The target was dihydrofolate reductase from Halobacteria.

Target sequence: MTDAPELETDRELVGIVAVADNGVIGRDGEMPWHLPEDLRHFKETTMDHPVIMGRVTHEGILEALGEPLPGRTTVVLTSRDLETPGNAVVARDLEGALEAAERAADERHGGTNRLFVAGGATVYEGFLSSLDRLIVTEIDDDPAGDATFPERDPETWREVERDDRDGFSFVEYVRKE

Starting minibinder sequence: NKRLLRKFFFFLMMKYPPDEDVDPKNSIGGFSLETVAKALTEFAKQQNLSPEDAKKLAEEILKQQ

The predicted pose of the binder on its target:
């Protein structure tokens, strides 16, 4: 038996991330690239779904938008006491975040079978062993950054979709096991 | 300011629907110039940008063609 409870869900748990060749996903709570196609891809992919994210990622979104991601339910994984606007909720640990996302799927998103995990680095690390799928934007660059995507075992993940663009690719991986 | 420009495009993409049949000569990021102008007005207000900073941002946005 592990030291932590296993994350169990009958839904598909999907990591969504944009990552550079050097593993960077962020700098100072923001993405260090200007890639509008990826912003549109993220919006379209996550619309009408629960999205689990860390406090720093959520605060960056609030700073940019003045509100949580529209049309989604944001589950903010944090140990802090936060007041959350309308379509965001707080969870204090991985299991609580999963439960909140499942509740949001049923109550707000028509019973969707898909729950998203949208970073940052600590949140990806916590969920990585439980993810069923990765939707990855692979960016052909080596920017400076202070947050990286956790290293993953290439034997665990199988590429099932790739759409090459100029300077980046949209790629999907599924867990082999 | 590249950080403010990135933040503006995130705002534009997340809060505005894409325009259909956009004239490429009069568009930015797949949005009509009218939509971009409306978004910039709202963004500048939300960010409490000074008139000078809003003007500088507008100039940077226009470079994005």
């Amino acid at each position: 038996m592990t030291d932590a409870p296993e994350l169990e869900t009958d839904r598909e748990l999907v990591g969504i991330v944009a990552v550079a060749d050097n593993g960077v996903i962020g700098r100072d709570g923001e993405m260090p690239w200007h890639l509008p196609e990826d912003l549109r891809h993220f919006k379209e992919t996550t619309m009408d779904h629960p999205v689990i994210m860390g406090r720093v990622t959520h605060e960056g979104i609030l700073e940019a938008l003045g509100e949580p991601l529209p049309g989604r339910t944001t589950v903010v994984l944090t140990s802090r006491d936060l007041e959350t606007p309308g379509n965001a909720v707080v969870a204090r640990d991985l299991e609580g975040a999963l439960e909140a996302a499942e509740r949001a799927a049923d109550e707000r998103h028509g019973g969707t079978n898909r729950l998203f995990v949208a970073g940052g680095a600590t949140v990806y690390e916590g969920f990585l062993s439980s993810l069923d799928r990765l939707i990855v934007t692979e960016i052909d660059d080596d920017p400076a950054g202070d947050a990286t995507f956790p290293e993953r075992d290439p034997e665990t993940w199988r590429e099932v979709e790739r759409d090459d663009r100029d300077g980046f690719s949209f790629v999907e991986y599924v867990r082999k096991e | 300011n590249k950080r403010l420009l990135r933040k503006f495009f995130f705002f534009l993409m997340m809060k505005y629907p894409p325009d259909e049949d956009v004239d490429p000569k009069n568009s930015i990021g797949g949005f009509s110039l009218e939509t971009v102008a409306k978004a910039l007005t709202e963004f500048a207000k939300q960010q409490n940008l000074s008139p000078e900073d809003a003007k500088k941002l507008a100039e940077e946005i226009l470079k994005q063609q």

All structures and binding effects described here were computed; none were measured.

The first variant made two changes in the binder's first helix, M13Y and M14E. M13 had rested against target P36 and L39, and M14 against L39, F42, K43, L65 and L69. Against the starting sequence, the predicted binding advantage went to the variant, which became the parent sequence. Y13 added contact with target R40, while E14 gave up much of the hydrophobic packing and formed a salt bridge with R72. An acid plausibly suited this basic edge of the site, though either change could have supplied the gain.

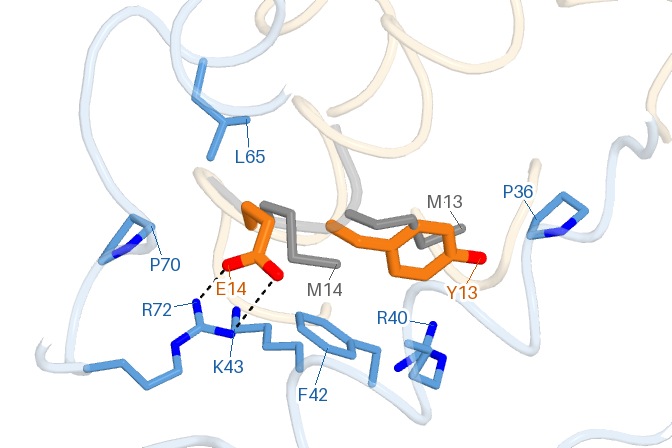
M13Y and M14E near target P36, R40, K43 and R72, with old side chains gray, new ones orange and target residues blue. Dashes in these pictures mark polar contacts in a single prediction; the discussion ignores those that don't recur across predictions.

Next came R3K in the first helix and Y16R in the following loop. R3 had formed a salt bridge with target E30, and Y16 had only grazed K43. All told, the variant was predicted to bind about as well as the parent sequence, which was retained. K3 preserved the bridge, as another cation might, and R16 remained at the margin.

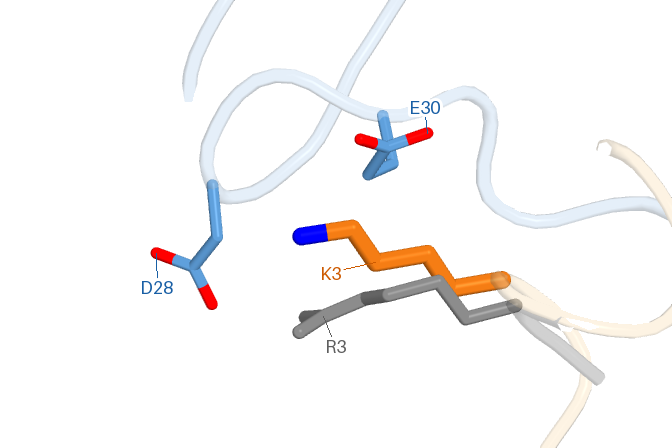
R3K beside target D28 and E30.

R3A and E14L together replaced the side chains that paired with target E30 and R72. Built from the parent sequence, this variant was predicted to be by far the weaker binder and was dropped. It could not be placed reliably on the target. Losing both charge pairs was a possible cause, as was a poor fit of branched leucine at position 14.

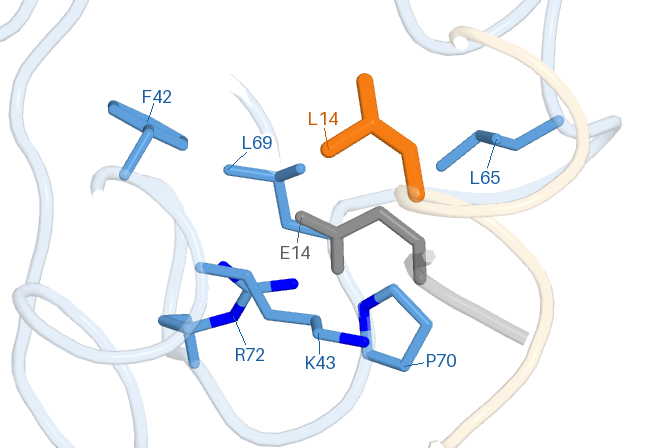
E14L with target F42, K43, L65 and R72.

D19P changed a loop residue with no lasting target contact, and Q46L a second-helix residue that had touched target L65 and hydrogen-bonded to the A64 backbone. In predicted binding, the variant had the advantage over the parent sequence, and both changes were carried forward. L46 lost the hydrogen bond but lay against target L65 and G66, while P19 made no steady contact. Leucine may have suited that nonpolar surface, or proline may have stiffened the loop.

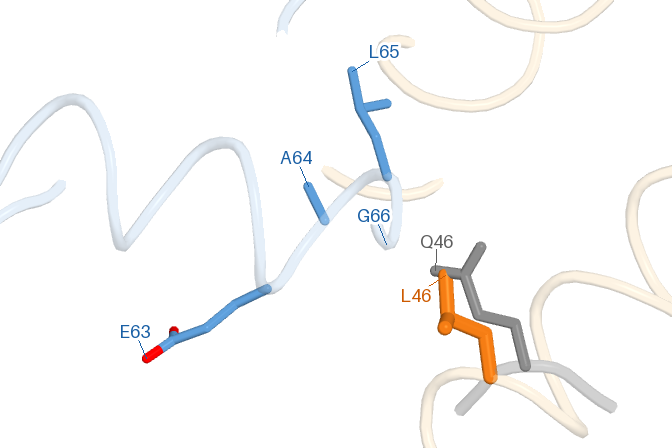
Q46L beside target A64, L65 and G66.

F9H and E14F were then combined in the first helix, where F9 had leaned on target H34 and E14 had reached K43, L65 and R72. Overall, the variant was expected to bind much more weakly, and it was discarded. No dependable binding arrangement emerged. A rigid ring may have been too bulky at position 14, though the more polar histidine at 9 could also have been responsible.

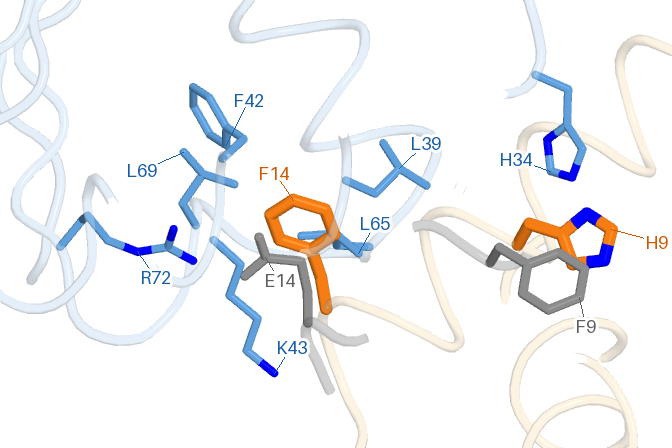
F9H and E14F with target H34, L39, K43 and R72.

N1S and P18I altered the binder's amino terminus and the loop after its first helix, at positions that had made no consistent target contact. Made from the parent sequence, the variant was modelled as the stronger binder and took its place. I18 now lay against target R40, while S1 stayed uninvolved. Packing along the aliphatic part of the arginine seemed the likelier explanation, although the changes were not separated.

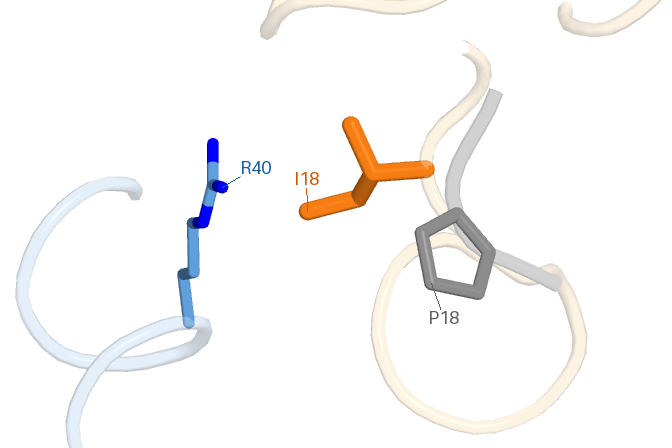
P18I next to target R40.

The next variant carried L5H and L46F. In the parent sequence, L5 of the first helix had touched target H34, and L46 had touched L65 and G66. The predicted advantage lay with the parent sequence, which stayed. H5 no longer held contact with target H34, and binder Q64 lost its hydrogen bond to that histidine. F46 kept the leucine's partners, and binder K7 and K15 gained packing on target E63 and L65. I suspected the losses around H34, without being able to clear the larger ring at 46.

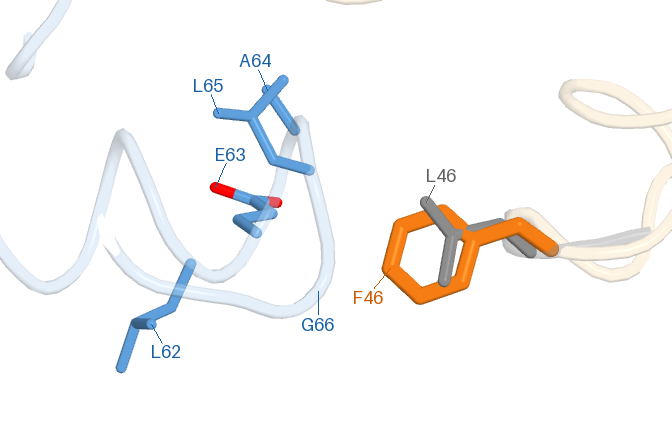
L46F beside the target stretch from L62 to G66.

Y13M and E14M restored the original methionines, replacing the tyrosine over target P36, L39 and R40 and the glutamate paired with R72. Taken together, they left predicted binding about the same, so Y13 and E14 were kept. M13 lacked the contact with target P36, and M14 exchanged the salt bridge for packing on L39 and L69. The bridge thus appeared dispensable, perhaps because flexible methionine could compensate through hydrophobic contact. The contacts did not explain why the earlier advantage of Y13 and E14 was absent here.

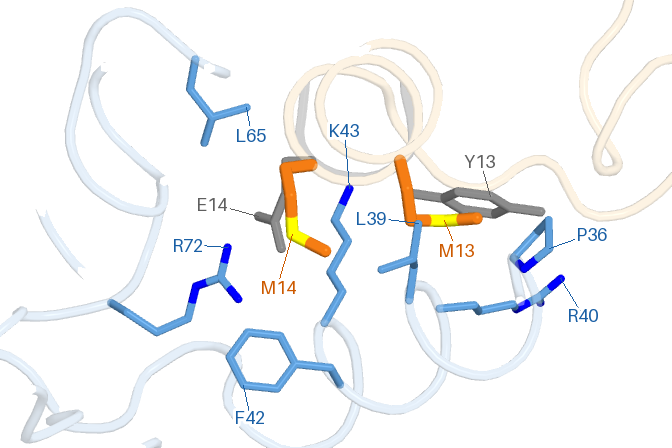
Y13M and E14M among target P36, L39, R40, L65 and R72.

K7Y and F11I both fell in the first helix. K7 had paired with target E63 and touched A64, and F11 had rested on L65. Relative to the parent sequence it came from, the variant was computed to be a much weaker binder and was set aside. Y7 hydrogen-bonded to target E63, which now paired with binder R3. I11 still reached L65, but binder Y13 lost L39. A beta-branched isoleucine might have covered the surface less well or disturbed the helix, though removing the lysine could also have mattered.

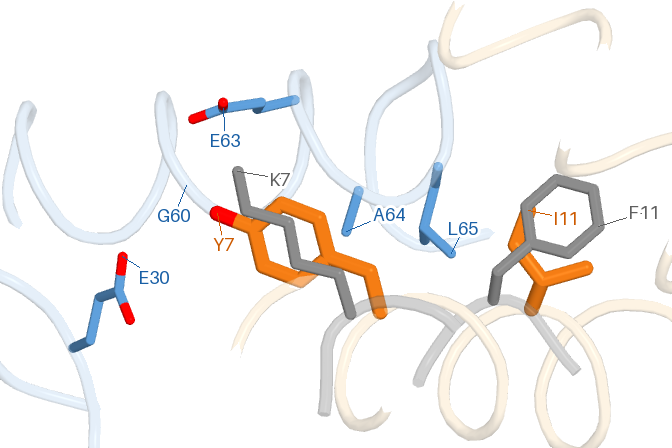
K7Y and F11I facing target E63, A64 and L65.

I18T changed the loop residue lying on target R40, and F43I a second-helix residue that had just brushed A64. Between variant and parent sequence, predicted binding favored the parent, and neither change was kept. T18 only skimmed target R40 and K43, although the backbone of binder G29 gained a hydrogen bond to R40. I43 had no persistent contact, and binder K7 came off target A64. The smaller, polar threonine probably packed less well, but F43I might also have altered the binder's own core.

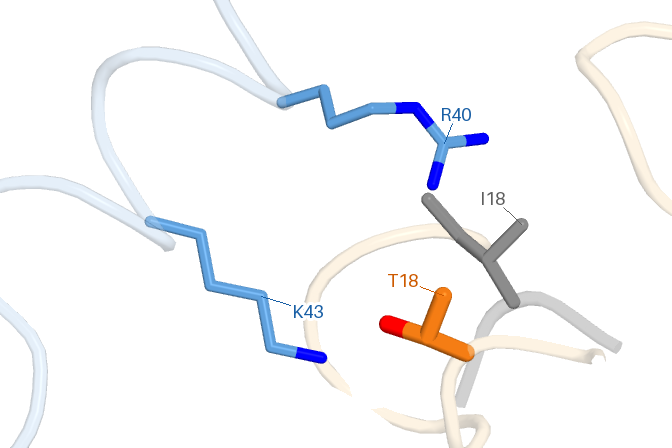
I18T near target R40 and K43.

R3K was then paired with K15Q, at the end of the first helix. R3 had bridged to target E30, while K15 had bridged to E67 and hydrogen-bonded to the L65 backbone. On balance, the variant was predicted to bind no differently, and the parent sequence stood. K3 touched target E30 without a salt bridge, and Q15 hydrogen-bonded to E67. These charge pairs may have contributed little, as is common near solvent.

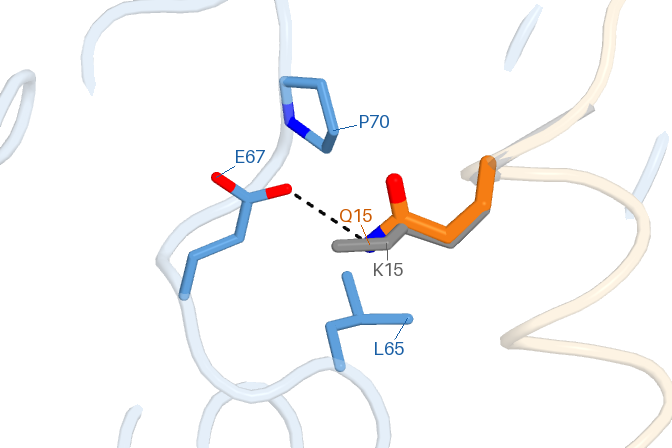
K15Q with target L65, E67 and P70.

F9Y and F11I replaced the rings that had lain against target H34 and P36 and against L65, respectively. Derived from the parent sequence, this variant was much the weaker binder in the prediction and went no further. Y9 kept its partners and I11 touched target A64 and L65, but binder Y13 lost L39 and binder L46 lost L65 and G66. Those more distant losses suggested a shift in how the binder sat, with F11I again a suspect.

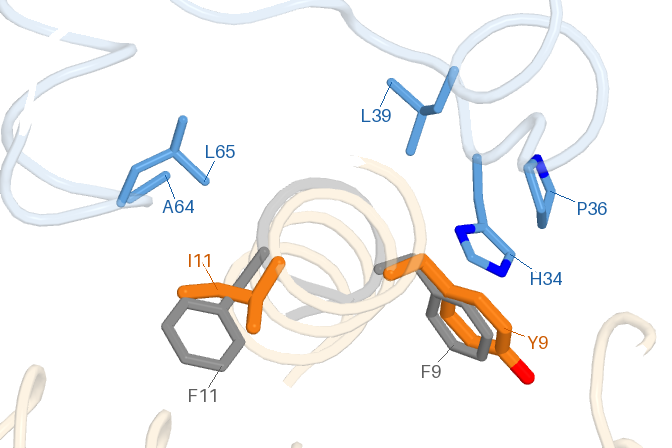
F9Y and F11I near target H34, P36, A64 and L65.

Another variant combined F11I with Y13W, changing the residue on target L65 and the one spanning P36, L39 and R40. The computed binding advantage went to the parent sequence by a wide margin, and it was retained. The variant had no trustworthy placement from which to read contacts. F11I was now common to three large losses, which implicated it, although it was never tried alone and tryptophan's bulk may have added a penalty.

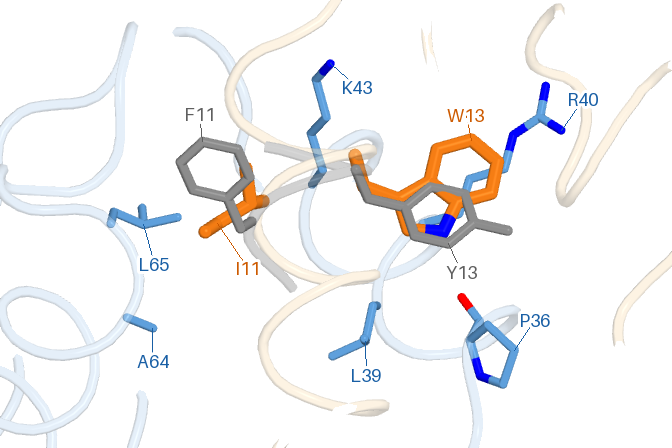
F11I and Y13W with target P36, L39, R40 and L65.

R6N was tried with Y13M. From the first helix, R6 had paired with target E30, hydrogen-bonded to the M31 backbone and lain along W33 and H34, while Y13 had covered P36, L39 and R40. All told, expected binding was essentially unchanged, as was the choice of parent sequence. N6 hydrogen-bonded to target H34 and the backbones of M31 and W33, and M13 kept the tyrosine's partners. The short amide's hydrogen bonds apparently made up for the lost charge pair.

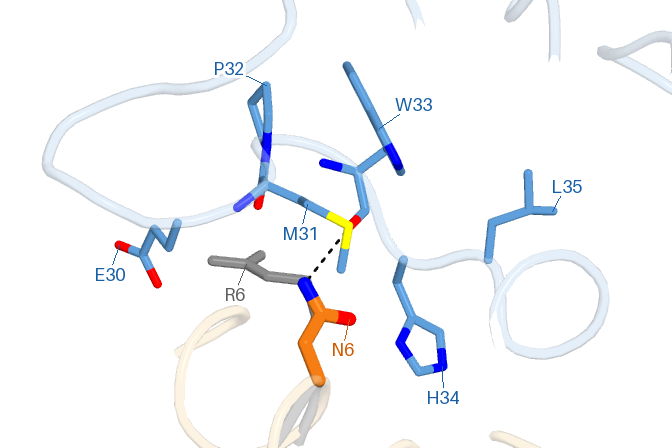
R6N along the target segment from E30 to L35.

R3N and R6N removed both arginines that had formed salt bridges with target E30. Built on the parent sequence, the variant was predicted to be neither stronger nor weaker and was not adopted. N3 hydrogen-bonded to target E30, and N6 to H34 and the W33 backbone, suggesting that this loop accepted neutral polar partners. Binder Y13 lost target L39 here too, so that loss alone was unlikely to explain the earlier large setbacks.

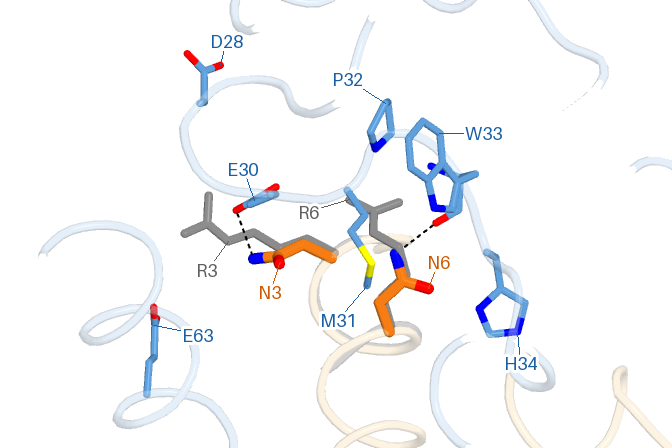
R3N and R6N beside target E30, M31, W33 and H34.

Y13E and L46Q put polar side chains where Y13 had met target P36, L39 and R40 and where L46 had met L65 and G66. Against the parent sequence, predicted binding was a tie, and the parent was kept. E13 formed a salt bridge with target R40 and retained the backbone hydrogen bond to K43. Q46 recovered its bond to the target A64 backbone, and binder I18 gained contact with E44. The new polar interactions may have offset the lost packing.

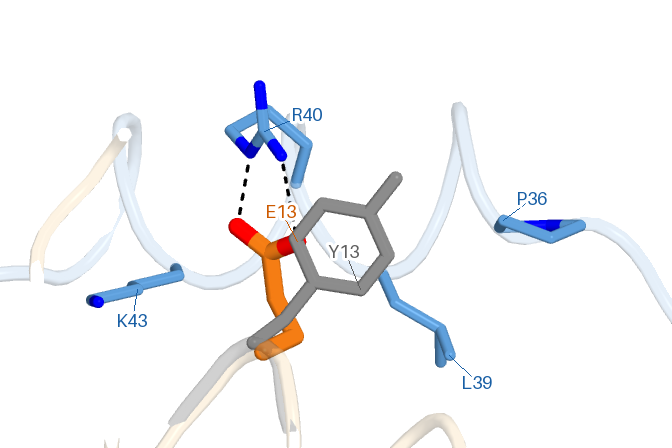
Y13E among target P36, L39, R40 and K43.

The best design overall carried N1S, M13Y, M14E, P18I, D19P and Q46L. It was predicted to bind far better than the starting sequence, with a confidently modelled interface.

Final sequence: SKRLLRKFFFFLYEKYPIPEDVDPKNSIGGFSLETVAKALTEFAKLQNLSPEDAKKLAEEILKQQ

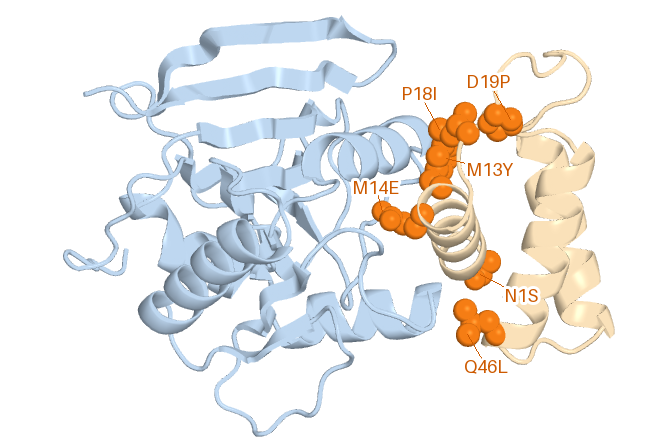
The final complex, with the target pale blue, the binder pale orange and side chains that differ from the start shown as orange spheres.

The predictions favored a binder whose first helix laid aromatic side chains across the target's hydrophobic patch: F9 on target H34 and P36, F10 among L39, I61, A64, L65 and L69, and F11 on L65. F10 was never varied, so its importance was inferred from contacts alone. Binder position 14 accepted an unbranched, flexible side chain, either glutamate reaching target R72 or methionine packing nearby. Position 13 accepted tyrosine, methionine or glutamate, each keeping the backbone hydrogen bond to target K43. Around this center, the favored design placed aliphatic residues at binder positions 5, 18 and 46, against target H34, R40 and L65, although glutamine also served at 46. Positions 3, 6 and 15 tolerated neutral hydrogen-bonding residues in place of cations.

The predictions argued most consistently against isoleucine at binder position 11, followed by leucine or phenylalanine at 14. Variants that replaced L5, K7, F9, I18 or F43, or put a large ring at 46, also fared worse, but because every change came with a partner, each of these cautions remained an inference.